# Minibinder edits against a MORN repeat variant

The target was a MORN repeat variant from Pseudobacteriovorax antillogorgiicola, possibly a single domain of the protein.

Target sequence: MGNRALSFVSWLALSTNLLGAVNGAKQTRNGYYLQPPLQLREAREVRTKFYPSGEIYEWSVLQKGQVLKRRLYWENGQIMAAFQYSNGLKHGLQREWYDNGKLSGQSEFALGKEVGWHKQWDEAGNLYVNYLVRNGRAFGLQNTRQCSTKL

Starting minibinder, 70 residues: MSDLLDFFYRRGPPNKAGDEAVVVTPDGYVVRFELDNGRDPEDAARRLRKILADPAKRAKLRKLFASVDD

Predicted starting complex, target first:
């Protein structure tokens, strides 16, 4: 699982060799908006969004404009959600957490359709959704918490 | 990726994507930081540098970027 994604050594070499007459900054263009090589149309994009406070709000990986994975964070820095996608559709294990770090949900999808196990816990850790999807049909506890005291 | 984060920390990205800082890496990734500044592109670059000045945030981002291909 080595580091395959990003290397400053290659980036530095690219940025220092093409702008010699413009300035001494050793950049390849006016800043960091180089035209991607043609192969970059197939490349992955990594996005990071921040709260106004500077904490990470969202981190995502895309390919050809379609999301592959997303991670969302509470403002206190705890992970809120980890989602996986294929062809722009939820695919694989999806997880969510409360802002205290406890798991609040875990579900499985295949190309946008529910499969496998689906579980939700309340903040006390009580499992209140726990069903298995097989052949498009759900088996188990699908009820949410009762709403009998609403007024 | 650590070199990229240290680069942005020291120098900031170039302005002119509004609330964004974007770079293309030699490995062919497009790395985009989206800052909700709403206004001044120089403020966006300054804010990103301040964010990346926090070693804990840099460490968190390094772990995330190491997992891009996982």

The site centered on an exposed strand edge, target Arg44 to Phe50, which paired with the binder's second strand. Beside it, target Phe50, Ile56 and Trp59 offered a hydrophobic surface to the binder's second and third helices.

All structures and binding changes described here were computational predictions, not observations. Each mutant was compared with the parent sequence, meaning the best design up to that point.

## L4H and K16E

Binder Leu4, in the first helix, grazed target Leu6, while loop residue Lys16 had no steady partner. The mutant was predicted to bind far worse. Neither new residue held a contact, and the binder shifted, parting its Leu35 from target Phe50. Leu4 may have supported the binder's fold, but the contacts explained little.

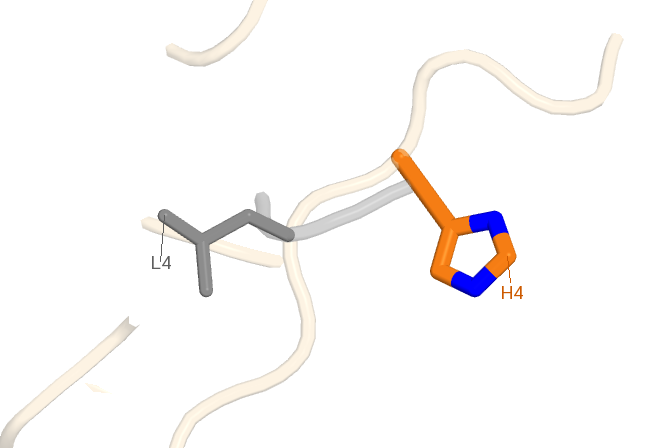
L4H, with the old binder laid onto the new pose, old side chain gray and new orange; target residues, blue in other close-ups, are too distant to appear. The close-ups each come from a single predicted structure, whose polar contacts are dashed; the discussion ignores those that don't recur across predictions.

## L4D, D27Q and F65V

Binder Leu4 brushed target Leu6, Asp27 touched target Ala5, and third-helix Phe65 rested against target Leu6, Val46 and Trp59. These edits were predicted to be strongly deleterious. Asp4 and Gln27 found no partners, and Val65 hardly reached Trp59. Valine probably underfilled that hydrophobic patch, although another polar replacement for Leu4 could also have hurt.

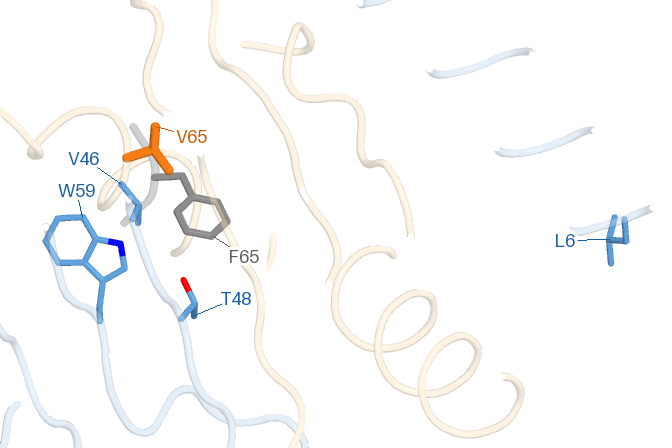
F65V beside target Leu6, Val46, Thr48 and Trp59.

## L35I and D36L

At the end of the binder's second strand, Leu35 touched target Phe50, while the following Asp36 lacked a steady contact. The pair was predicted to be beneficial and became the parent sequence. Ile35 met target Pro52, and Leu36 nestled against target Lys49, Tyr51 and Tyr57 while hydrogen bonding to Phe50 through the backbone. Leucine likely suited those rings and the lysine's hydrocarbon stem better than aspartate, though neither edit was tried alone.

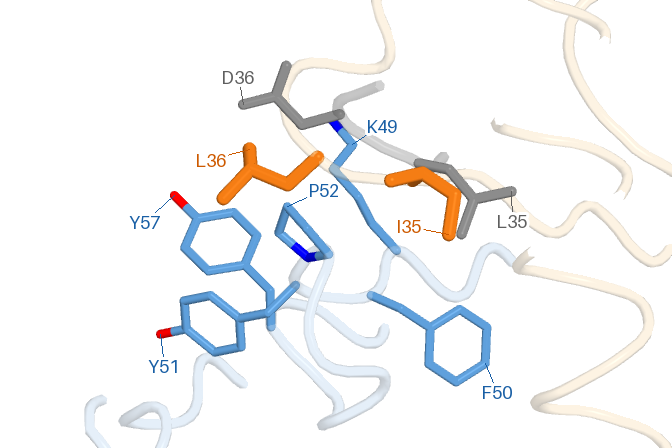
L35I and D36L with target Lys49, Phe50, Tyr51, Pro52 and Tyr57.

## D6E and P13F

Binder Asp6, in the first helix, formed a salt bridge with target Arg4; loop residue Pro13 had no partner. The predicted effect was neutral, leaving the parent sequence in place. Neither replacement engaged the target, suggesting that the bridge was dispensable.

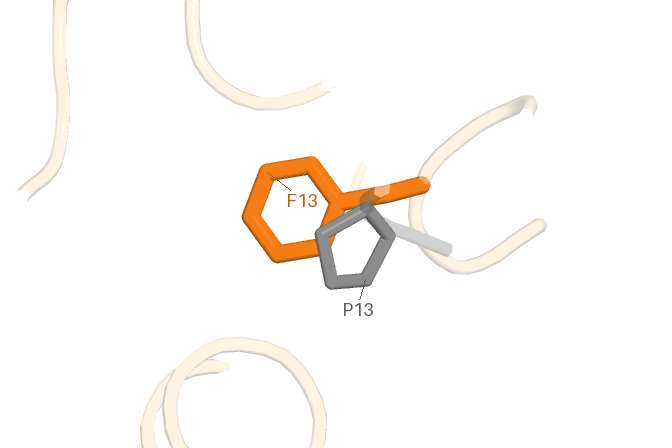
P13F, with the old binder overlaid on the new pose and no target residue close enough to draw.

## R11Q, P14A and I51L

Binder loop residues Arg11 and Pro14 skimmed target Ser15 and Tyr33, respectively, and second-helix Ile51 lay against target Phe50 and Gly54. Much worse binding was predicted. Gln11 grazed target Leu34, Ala14 lost contact, and Leu51 kept its partners. The pose moved, separating binder Leu61 from target Thr48, but no single cause stood out.

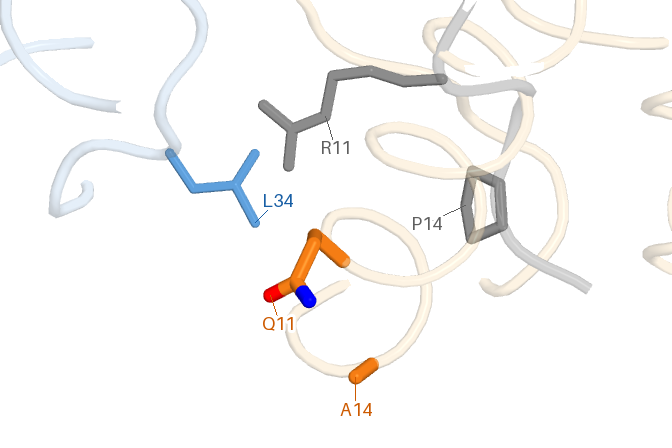
R11Q and P14A near target Leu34, with the old binder overlaid on the new pose.

## R11H and L64K

Binder Arg11 lightly touched target Ser15, and third-helix Leu64 leaned on target Trp59. This mutant was predicted to bind far worse, and its placement was too uncertain to assign contacts. A charge at the hydrophobic patch was a plausible cost, but both mutants lacking Arg11 fared badly.

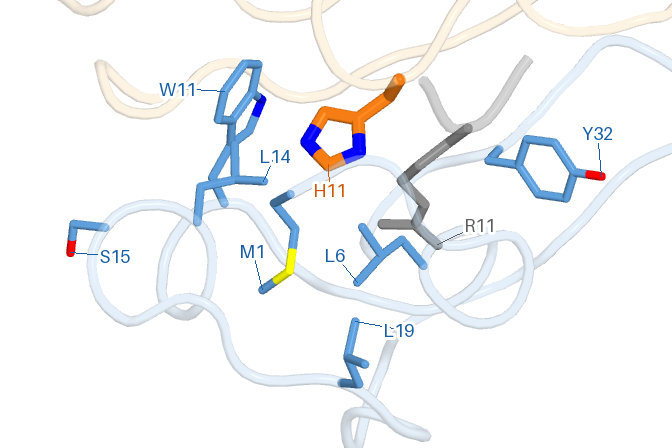
R11H among target residues including Trp11, Ser15 and Tyr32.

## Y9L and V30L

Binder loop residue Tyr9 had no steady contact. Val30 paired through its backbone with target Arg44 and Val46 and touched target Glu45. Together the edits were predicted to be neutral and were not kept. Leu9 stayed unengaged and Leu30 preserved the same contacts, as expected if position 30 contributed mainly backbone bonds.

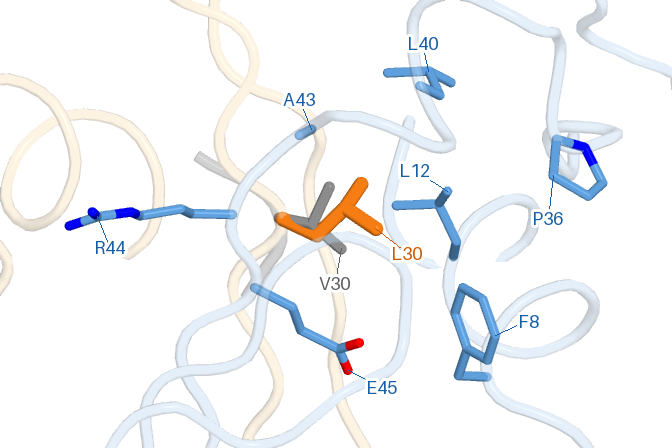
V30L with target residues including Leu40, Arg44 and Glu45.

## R32K, L36F and D69P

Binder Arg32 paired with target Val46 and Thr48 and formed a salt bridge with target Glu45. Leu36 covered target Lys49, Tyr51 and Tyr57, and tail residue Asp69 bridged to target Arg44. The combination was predicted to be strongly deleterious. Lys32 kept its contacts, but Phe36 retained only Tyr57 and its backbone pairing, and Pro69 offered just a backbone bond to Arg44. Poorer packing and the lost charge pair may both have mattered.

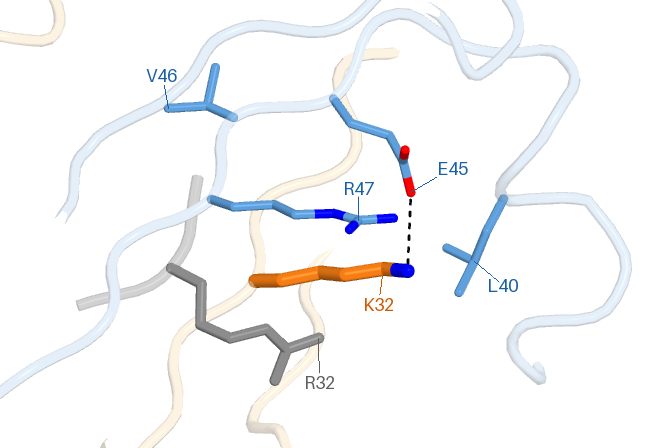
R32K beside target Leu40, Glu45, Val46 and Arg47.

## V30K and E34Y

Binder Val30 paired with target Arg44 and Val46; farther along the strand, Glu34 paired with target Thr48 and Phe50 and lay against Lys49. The mutant was predicted to bind much worse. The backbone bonds survived and Tyr34 added target Arg47, but binder Leu36 slipped off Lys49. Removing an acid near those basic target residues may have been unfavorable.

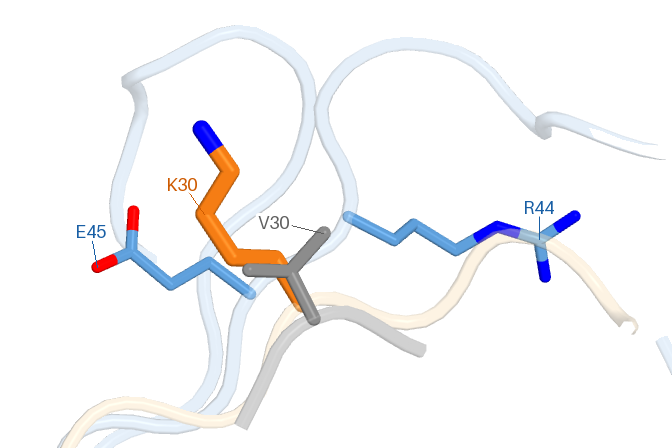
V30K near target Arg44 and Glu45, with the old binder overlaid on the new pose.

## Y9I and K60I

Binder Tyr9 had no partner, while third-helix Lys60 touched target Ile56. These edits were predicted to be neutral, so the parent sequence stood. Ile9 made no contact and Ile60 only brushed Ile56, so the added hydrophobicity apparently found little to bury.

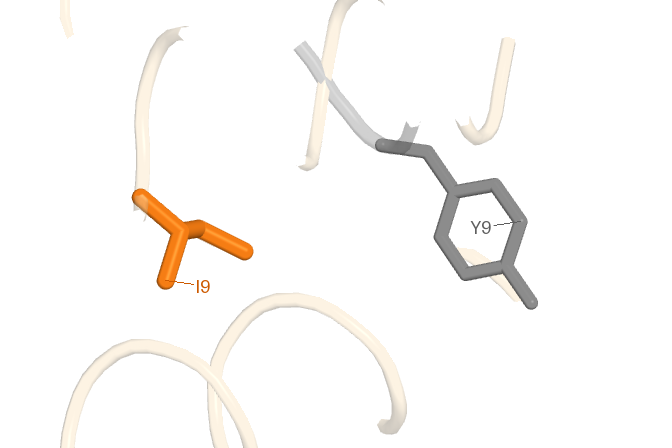
Y9I, with the old binder overlaid on the new pose and no target residue within drawing range.

## E20P, K57M and S67E

Binder loop residue Glu20 had no steady contact. In the third helix, Lys57 touched target Gly54 and formed a salt bridge with Glu55, while Ser67 hydrogen bonded to target Lys69 and Arg71. The mutant was predicted to bind better and became the parent sequence. Met57 settled against target Phe50 and Ile56, Glu67 kept the Lys69 bond and gained a salt bridge with Arg71, and Pro20 stayed unengaged. Flexible hydrophobic packing, charge pairing or a stiffer loop could each have helped.

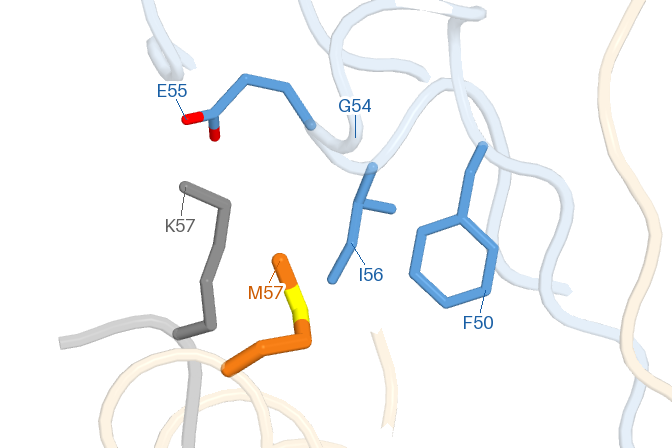
K57M with target Phe50, Gly54, Glu55 and Ile56.

## F8V and R32P

The binder's first-helix Phe8 touched target Leu12. Binder Arg32 bonded to the backbone of target Val46 and Thr48 and bridged to Glu45. The predicted effect was strongly deleterious. Val8 lost contact, Pro32 kept only the Thr48 bond, and binder Val30 unpaired from target Arg44. Proline lacks an amide hydrogen and probably disrupted the strand pairing, although F8V may have contributed.

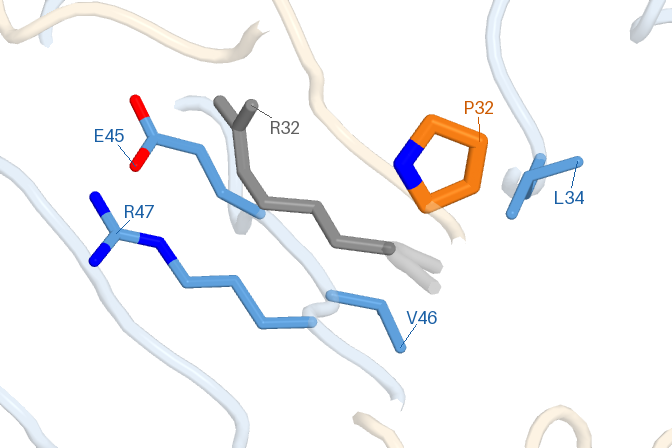
R32P beside target Leu34, Glu45, Val46 and Arg47.

## E34R, L36I and R58K

Binder Glu34 and Leu36 both touched target Lys49, with Leu36 also covering Tyr51 and Tyr57; third-helix Arg58 contacted target Val9. This mutant was predicted to bind worse. Ile36 kept its partners, but Arg34 left Lys49 while remaining backbone-paired, and Lys58 lost Val9. Repulsion between Arg34 and target Lys49 was one possible cause.

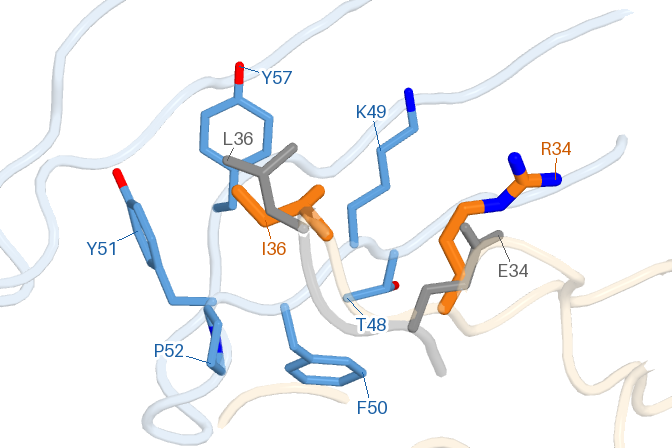
E34R and L36I with target residues including Lys49, Tyr51 and Tyr57.

## E34I, R62N and D69F

Binder Glu34 lay against target Lys49, third-helix Arg62 grazed target Ser7, and Asp69 bridged to target Arg44. The set was predicted to be deleterious. Ile34 kept its contacts, Asn62 hydrogen bonded to target Leu6 and Trp11, and Phe69 moved to target Arg4 and Val46. These gains apparently failed to offset losing the acids and binder Leu36's contact with Lys49.

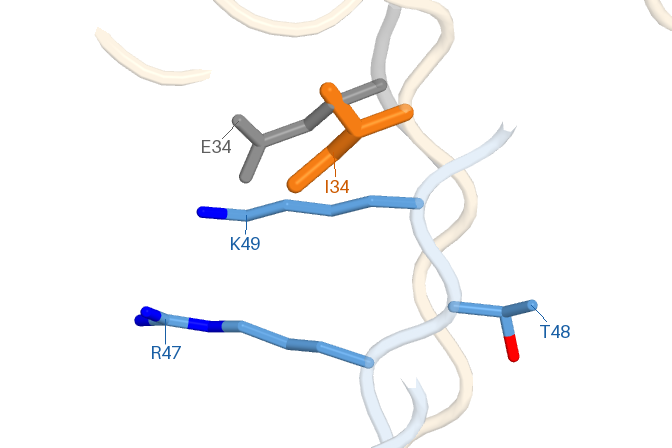
E34I beside target Arg47, Thr48 and Lys49.

## G28V and E34V

Binder Gly28, opening the second strand, skimmed target Ala43 and Arg44, and Glu34 touched target Lys49. Far worse binding was predicted. Val28 added only a glancing contact with target Gln39, and Val34 remained paired, but binder Leu36 again left Lys49. Valine may have strained a backbone suited to glycine, and losing the acid remained a suspect.

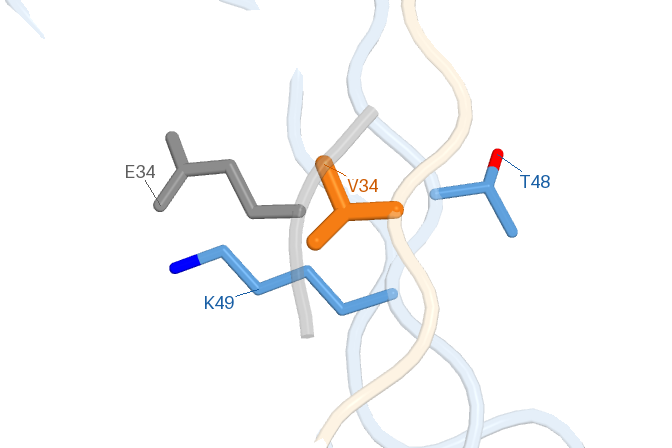
E34V with target Thr48 and Lys49.

## P13H, V30R and F33L

Binder Pro13 had no partner, Val30 touched target Glu45, and neighboring strand residue Phe33 met target Phe8, Thr48 and Phe50. The mutant was predicted to be neutral and was set aside. His13 stayed unengaged, Arg30 gained a salt bridge with Glu45, and Leu33 retained only Phe50. Gain and loss may have canceled. Tolerance of arginine here also hinted that E34Y, rather than V30K, had caused the earlier decline.

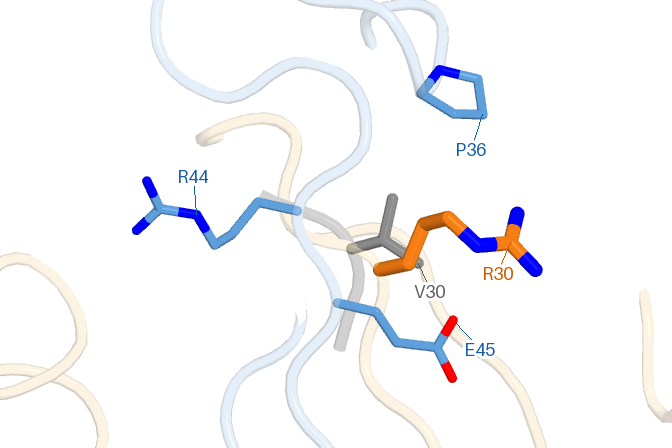
V30R near target Pro36, Arg44 and Glu45, with the old binder overlaid on the new pose.

## L48A and E67K

Binder Leu48, in the second helix, rested on target Phe50, and Glu67 bridged to target Arg71. These edits too were predicted to be neutral and were not retained. Ala48 scarcely reached Phe50, and Lys67 put a like charge near Arg71 while keeping the backbone bond to target Lys69. Binder Ile35 moved onto Phe50, perhaps compensating, and the salt bridge appeared nonessential.

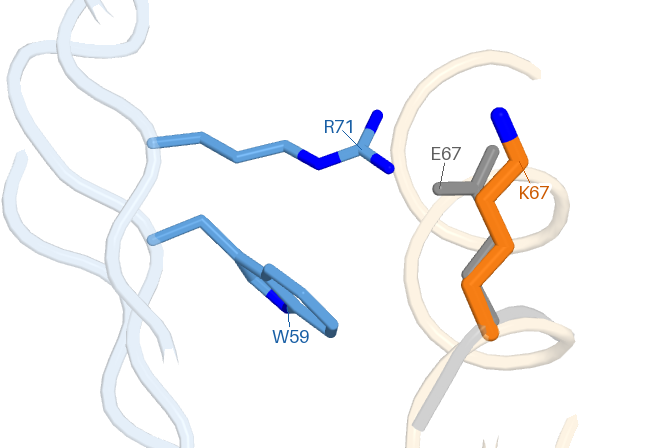
E67K beside target Trp59 and Arg71.

## What the predictions favored

The best design carried E20P, L35I, D36L, K57M and S67E. It was predicted to bind better than the start, with a confidently modelled interface.

Final sequence: MSDLLDFFYRRGPPNKAGDPAVVVTPDGYVVRFEILNGRDPEDAARRLRKILADPAMRAKLRKLFAEVDD

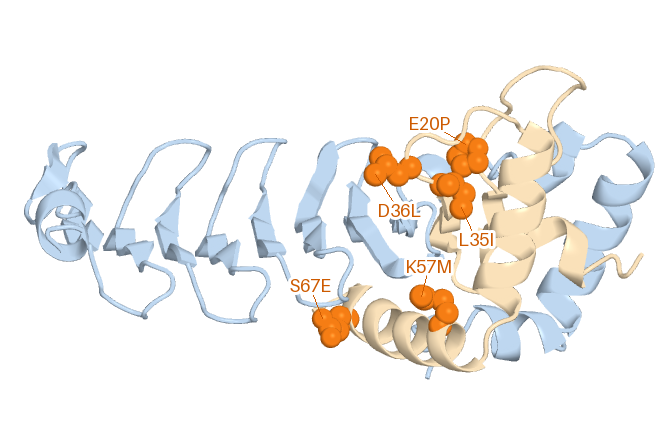
The final complex, target pale blue and binder pale orange, with side chains that differ from the start as orange spheres.

The predictions favored unbroken backbone pairing between binder positions 30, 32, 34 and 36 and target Arg44 to Phe50. Position 30 tolerated leucine or arginine, while position 32 suited arginine facing target Glu45. Every mutant replacing binder Glu34, next to target Lys49, was predicted to bind worse, although always with other edits.

Hydrophobic side chains supplied the other main feature: binder Leu36 against target Tyr51 and Tyr57, Phe33, Ile51 and Met57 around target Phe50, and Leu64, Phe65 and Val68 over target Trp59. In the tail, the predictions favored keeping binder Asp69 opposite target Arg44, while the charge at position 67 seemed less important.

With the caution that no edit was isolated, they argued against proline within the paired strand, a small residue at binder position 65, lysine at 64, polar replacements for Leu4, and replacing Arg11 or Gly28.